The site on this PadR family transcriptional regulator, from a Gemmatimonadota bacterium, poses a mixed chemical problem. An acidic loop, a strand carrying an arginine and a partly hydrophobic helix lie close together, and one nanobody surface has to accommodate them all. All structures and binding effects described here are inferred by computation, not observed.

Target sequence: MGKYLLGEFEHLVLLTIIRLGDSAYGVSITNDLTAQTGKEVAQAATYLTLRRLEEKGWITGSAGEATAKRGGRVKRYYRITHAGLARVKESRDTLLSMWSGIGEQLS

Starting nanobody: QVQLVESGGGLVQAGGSLRLSCAASGRTSRIQSVAWFRQAPGKEREFVAAVRRRGSTDYADSVKGRFTISRDNAKNTVFLQMNSLKPEDTAVYYCAAIYINLPTIKEEDVNYWGQGTQVTVSS

Here is the predicted structure of the unmutated complex.
Amino acid sequence: MGKYLLGEFEHLVLLTIIRLGDSAYGVSITNDLTAQTGKEVAQAATYLTLRRLEEKGWITGSAGEATAKRGGRVKRYYRITHAGLARVKESRDTLLSMWSGIGEQLS
Amino acid sequence: QVQLVESGGGLVQAGGSLRLSCAASGRTSRIQSVAWFRQAPGKEREFVAAVRRRGSTDYADSVKGRFTISRDNAKNTVFLQMNSLKPEDTAVYYCAAIYINLPTIKEEDVNYWGQGTQVTVSS
Repeated sequence: MGKYLLGEFEHLVLLTIIRLGDSAYGVSITNDLTAQTGKEVAQAATYLTLRRLEEKGWITGSAGEATAKRGGRVKRYYRITHAGLARVKESRDTLLSMWSGIGEQLS
Repeated sequence: QVQLVESGGGLVQAGGSLRLSCAASGRTSRIQSVAWFRQAPGKEREFVAAVRRRGSTDYADSVKGRFTISRDNAKNTVFLQMNSLKPEDTAVYYCAAIYINLPTIKEEDVNYWGQGTQVTVSS
């Protein structure tokens, strides 16, 4: 039994997969991470994290159809699993609990 | 907000067919899946079928081959064609909208429920 701690980047990737719905694949995830955080995100970091998350069972990937552009490459689409969703909700609740009572100090 | 209205339920003899409709209105653009659940008296609500935004479908084992879920491209309407009905299919059928793209859909994943439509299959 391993205890998996969600790293900050793992949290962000999982949230991005949820945000993107049926459009979550490597490039779209990297682009959304960059747009939402304002930080440069390397495609390689995204790929390695996706592999790790899939190995942990928190996301699942499947081959999607090629784009309607006929020359598009088959994309691997990702969906969060119930296990991944539970981890994201637990992490959110922990952070919100820790924010509780310090809002005035940080405002 | 999303509103879901089911129709098409009723009484049918075993072996018969019914077609259920689920009309969605409101902020429907974020719906990732529409599913049907059913609840027989004294039992927990159970998954029946789902159609995803990209068109893929999933079915409970108990209904595979007999039920077909489909979506009307012209409207926000999802259909459940129920053939070869059995008394065991008797239940209140609920339409459900799900916002998270999940590989399997459970009752707790549902964001909005319809009010349900009764299906009764007599012997």

Numbering runs sequentially along each chain, without an antibody scheme. The target offers loop residues G21, D22 and T81, strand residues T60 and Y77 to I80, and helix residues H82 and L85. Substitutions are always in the binder, and each variant is compared with the parent, the best design so far.

A first look at R54Q in CDR2 suggests little change in predicted binding. The arginine forms a salt bridge with target D22, hydrogen-bonds to its backbone and rests against target Y77, whereas glutamine only grazes D22. Those contacts appear dispensable in this setting, and the parent stays.

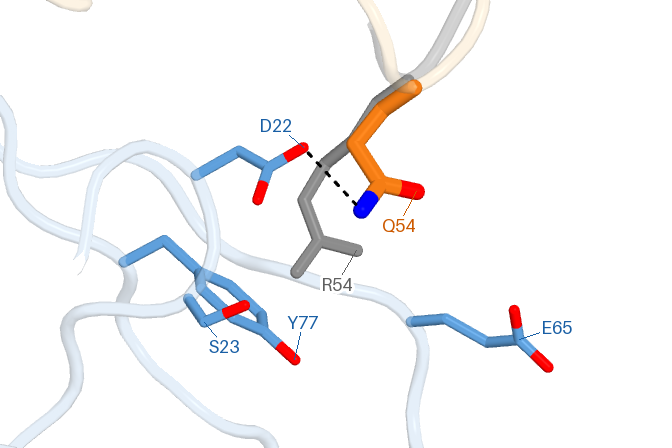
R54Q beside target D22, S23, E65 and Y77, with the old side chain gray, the new one orange and target residues blue. The close-ups each come from a single predicted structure, whose polar contacts are dashed; the text follows the consensus of the predictions, so the two can differ.

P103A in CDR3 greatly improves predicted binding. Alanine keeps proline's packing on target T60 and T81 and adds a backbone hydrogen bond to target I80, plausibly because it has the amide hydrogen that proline lacks. Binder R52 and S56 also gain contacts with target R79. This variant becomes the parent.

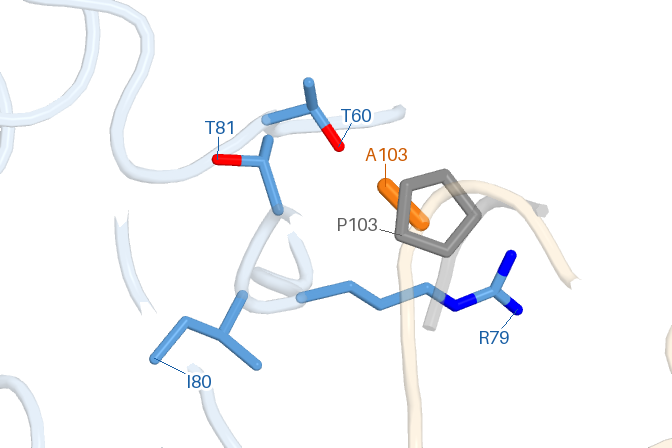
P103A with target T60, R79, I80 and T81.

Per the model, Q32N in CDR1 probably impairs recognition of the target. Glutamine hydrogen-bonds to the backbone of target D22. The shorter asparagine still bonds to D22, though no longer to its backbone, and binder N101 gains a bond to target R79. Reach may matter here, and Q32 is retained.

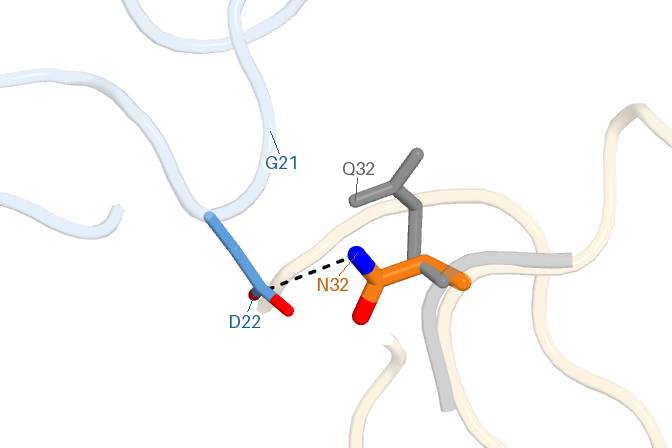
Q32N with target G21 and D22.

R53S in CDR2 with N101D in CDR3 is expected to make the binder inferior to the parent. Serine turns a marginal contact with target D22 into a hydrogen bond. Aspartate gains a salt bridge with target R79 but loses asparagine's hydrogen bonds to D22 and the G21 backbone. Losing a donor beside an acidic loop could be the cost, though the pair is not separated. Neither is kept.

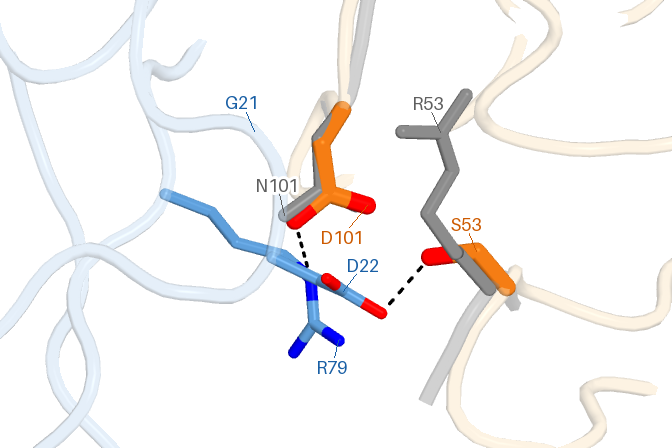
R53S and N101D with target G21, D22 and R79.

With L102M in CDR3, computed binding comes out stronger than for the parent. Leucine packs only on target I80, while methionine also reaches T81, H82 and L85. Its longer, flexible chain seems to fit the junction of strand and helix, and it is carried forward.

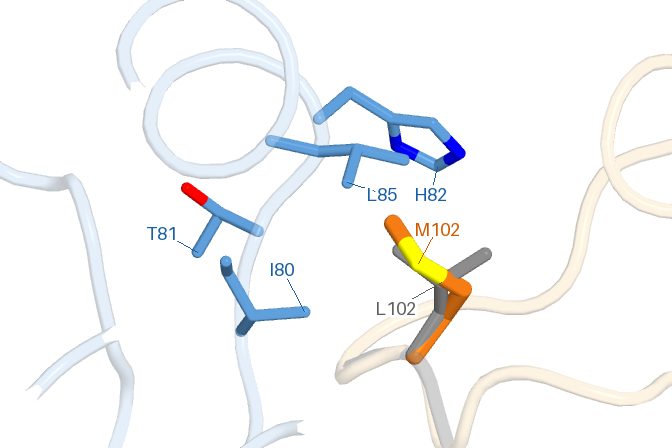
L102M with target I80, T81, H82 and L85.

Q32L together with N101Y seems, in the model, to hurt binding badly. Both new side chains lie against the target's acidic loop, but the hydrogen bonds these positions made to D22 are gone. CDR2 also loses contacts with target R79 and the D22 backbone, although binder R53 gains a salt bridge to D22. Packing is probably a poor exchange for these polar contacts, and the pair is dropped.

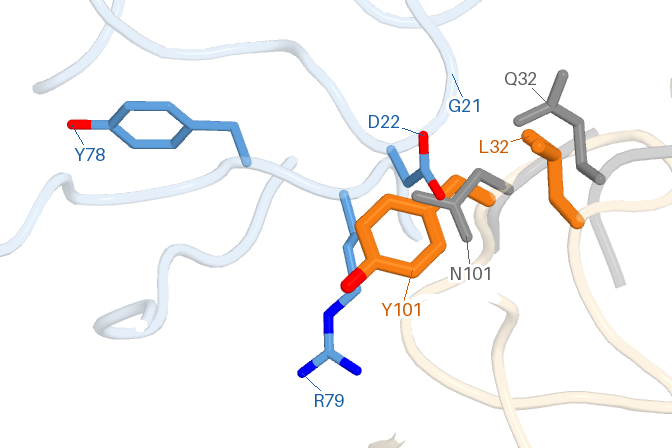
Q32L and N101Y with target G21, D22, Y78 and R79.

R52Y with S56D, both in CDR2, improves predicted binding. Tyrosine packs on target R79 without the like charge that arginine brought, and aspartate replaces serine's hydrogen bond to R79 with a salt bridge. Around target D22, binder R53 gains a salt bridge while R54 and N101 each lose a hydrogen bond. Better charge matching is the likely benefit, with the credit shared, and both enter the parent.

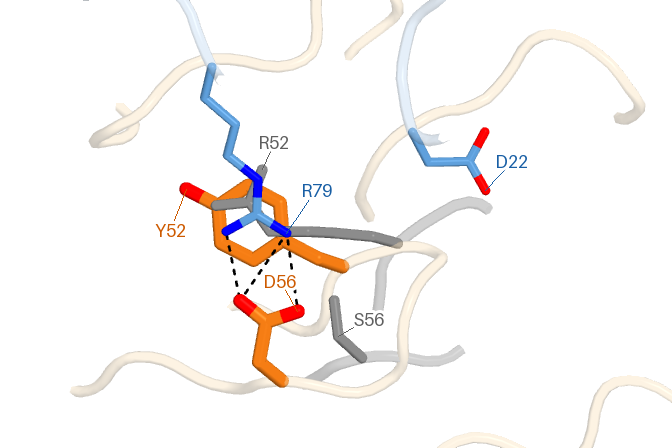
R52Y and S56D with target D22 and R79.

A103L probably impairs recognition, according to the model. Leucine preserves the backbone bond to target I80 and the packing on T60 and T81, and adds contact with R79. No lost contact explains the result, though bulk may sit poorly so near the strand. Alanine stays.

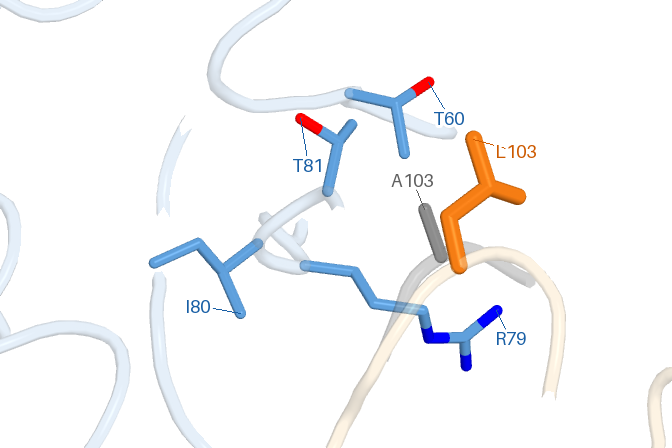
A103L with target T60, R79, I80 and T81.

K106L with D109Y in CDR3 leaves the binder on par with the parent in predicted binding. Leucine packs on target H82 as lysine does, and tyrosine keeps aspartate's hydrogen bond to H82 while its packing shifts to L85. Binder Q32 and I100 gain contacts as N101 and M102 lose some. Neither charge looks essential, and the parent is unchanged.

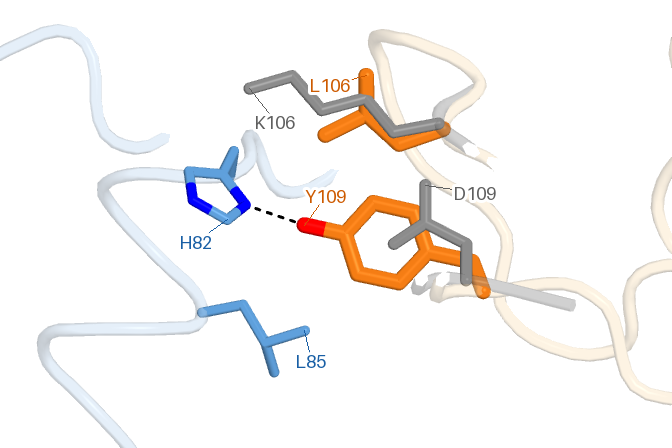
K106L and D109Y with target H82 and L85.

With I100L and N101A in CDR3, modelled binding comes out weaker. Leucine matches isoleucine's packing on target L85. Alanine still touches target G21 but gives up hydrogen bonds to R79 and to the backbones of G21 and I80. That loss is the likelier cause, although neither substitution is tested alone. Both are discarded.

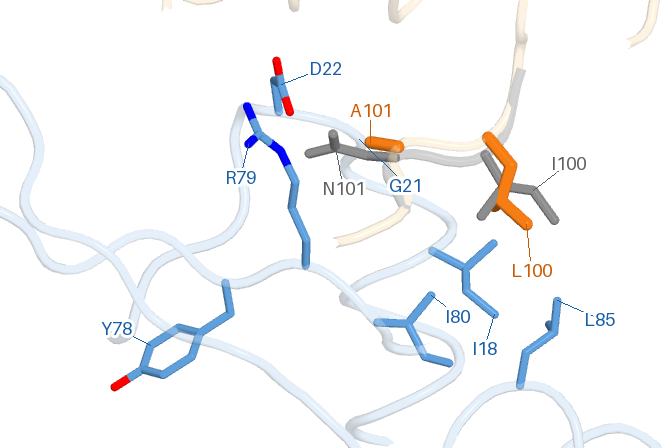
I100L and N101A with target I18, G21, D22, Y78, R79, I80 and L85.

A103L paired with K106R appears to hurt predicted binding. Leucine keeps alanine's contacts with target T60, I80 and T81, arginine packs on target H82 as lysine does, and binder T104 gains a backbone hydrogen bond to H82. Since A103L is unfavorable alone, it may account for the result. The parent stands.

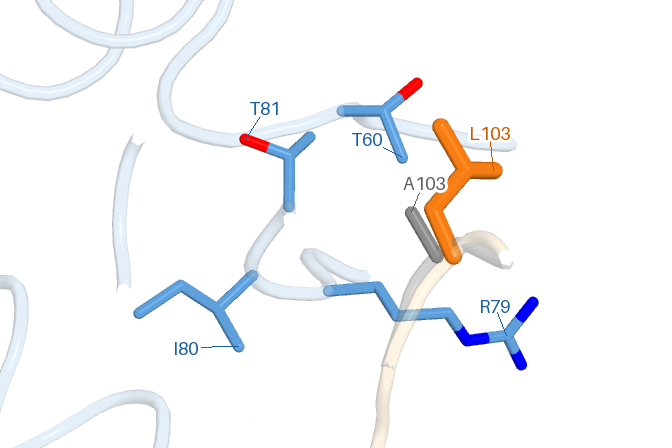
A103L with target T60, R79, I80 and T81.

A103F weakens predicted binding. Phenylalanine retains the packing on target T60 and T81 and the backbone bond to I80, and binder I100 gains contacts with target I18 and I80. The contacts show no clear penalty, but the agreement with leucine suggests a size limit. It is not adopted.

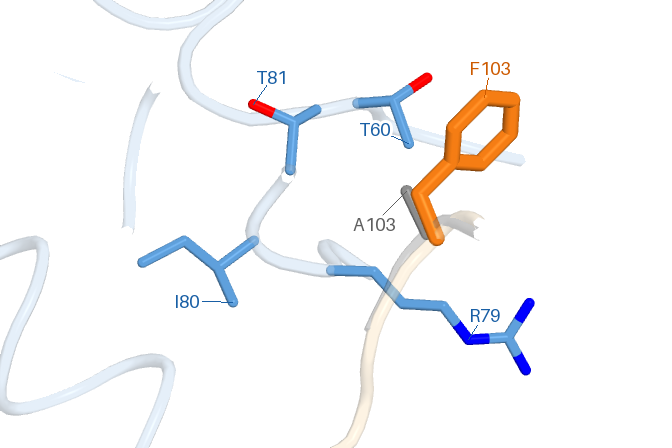
A103F with target T60, R79, I80 and T81.

Per the model, R54I with D56N probably impairs recognition severely. Isoleucine packs on target D22 but loses arginine's hydrogen bonds to the D22 backbone and Y77. Asparagine only brushes target R79, so that salt bridge disappears, as does binder N101's bond to R79. The earlier tolerance of R54Q points toward position 56, but that involved another side chain and another parent. Neither substitution is kept.

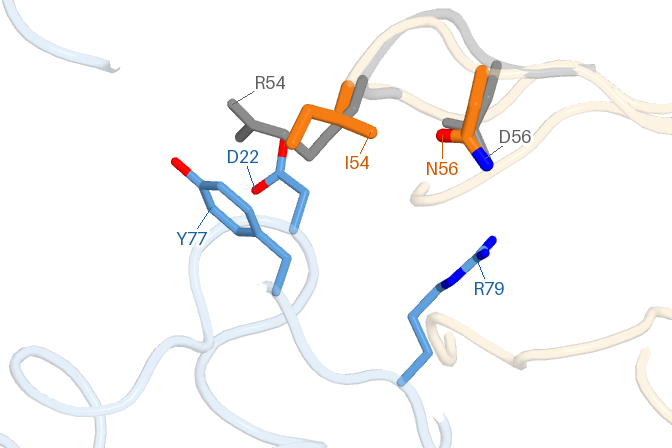
R54I and D56N with target D22, Y77 and R79.

M102N is expected to make the binder inferior to the parent. Methionine covers target I80, T81, H82 and L85, whereas asparagine makes only glancing contact with R79, I80 and H82. Binder N101 loses its backbone bond to I80, though T104 gains a bond to H82. A short polar group probably underfills this patch, and methionine remains.

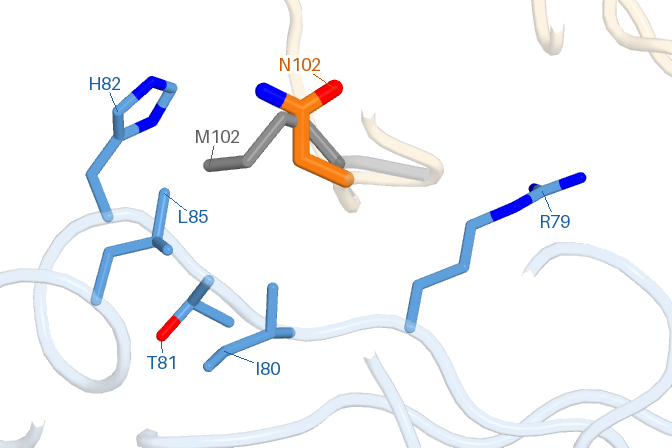
M102N with target R79, I80, T81, H82 and L85.

With Y52F, computed binding is about equal to the parent's. Either ring packs on target R79, so the hydroxyl seems to contribute little. Tyrosine stays in place.

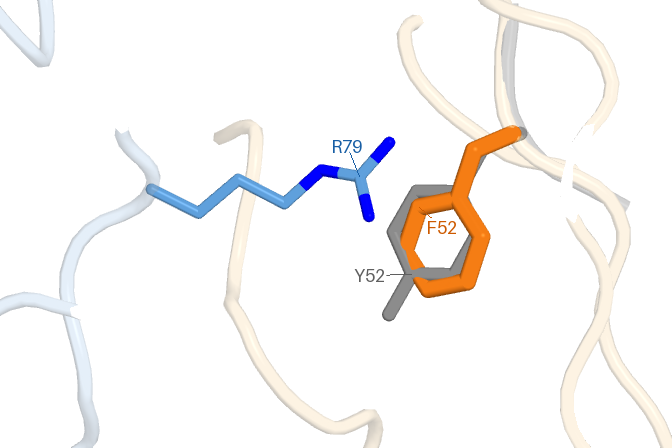
Y52F with target R79.

D109Y on its own seems binding-neutral in the model. Tyrosine keeps the hydrogen bond to target H82 but not aspartate's packing there. As in the earlier pair, gains at binder Q32 and I100 may offset losses at N101 and M102. The parent keeps aspartate.

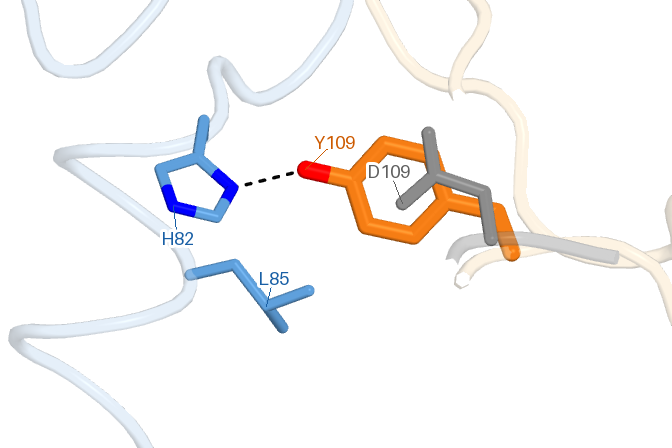
D109Y with target H82 and L85.

R53I has no clear effect on predicted binding. Isoleucine packs on target D22 without arginine's salt bridge, and binder Q32 gains a hydrogen bond to D22, perhaps compensating. Arginine is retained.

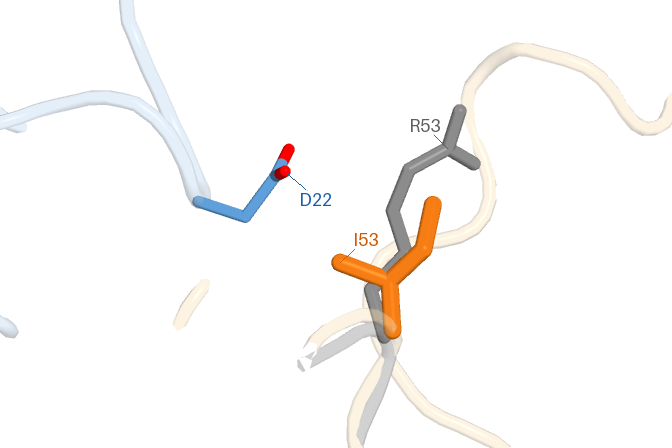
R53I with target D22.

The best design overall combines R52Y, S56D, L102M and P103A. It is predicted to bind far better than the start, and its interface is modelled with confidence.

Final nanobody: QVQLVESGGGLVQAGGSLRLSCAASGRTSRIQSVAWFRQAPGKEREFVAAVYRRGDTDYADSVKGRFTISRDNAKNTVFLQMNSLKPEDTAVYYCAAIYINMATIKEEDVNYWGQGTQVTVSS

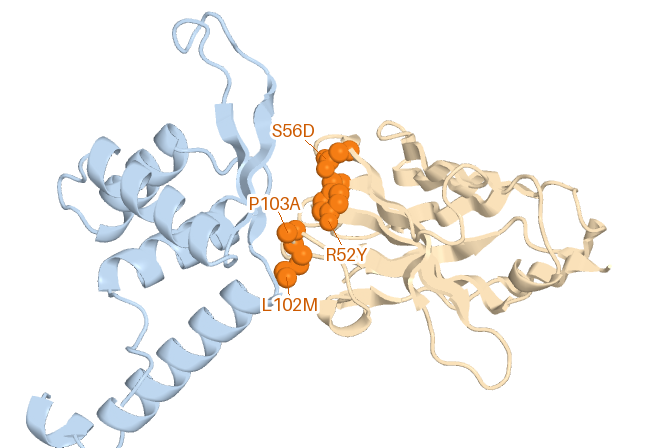
The final complex, with the target pale blue, the binder pale orange and side chains that differ from the start as orange spheres.

The predictions favor a binder whose CDR3 pairs with the target's strand at I80. Binder position 103 does best with a small residue that has a free backbone amide, alanine being preferred to proline, leucine and phenylalanine. Position 102 favors a long, flexible hydrophobic chain spanning target I80 to L85, with methionine ahead of leucine and asparagine. Facing target R79, the preferred combination is an aromatic ring at 52 and an acid at 56, in place of arginine and serine.

At the target's G21 and D22 loop, the predictions favor hydrogen-bonding amides: glutamine at binder position 32 and asparagine at 101, although 101 only ever changes alongside another position. The charges at binder 53, 54, 106 and 109 look more negotiable. The things to avoid are proline or bulk at 103, a short polar residue at 102, stripping the amides from 32 and 101, and giving up the polar contacts of 54 and 56 together.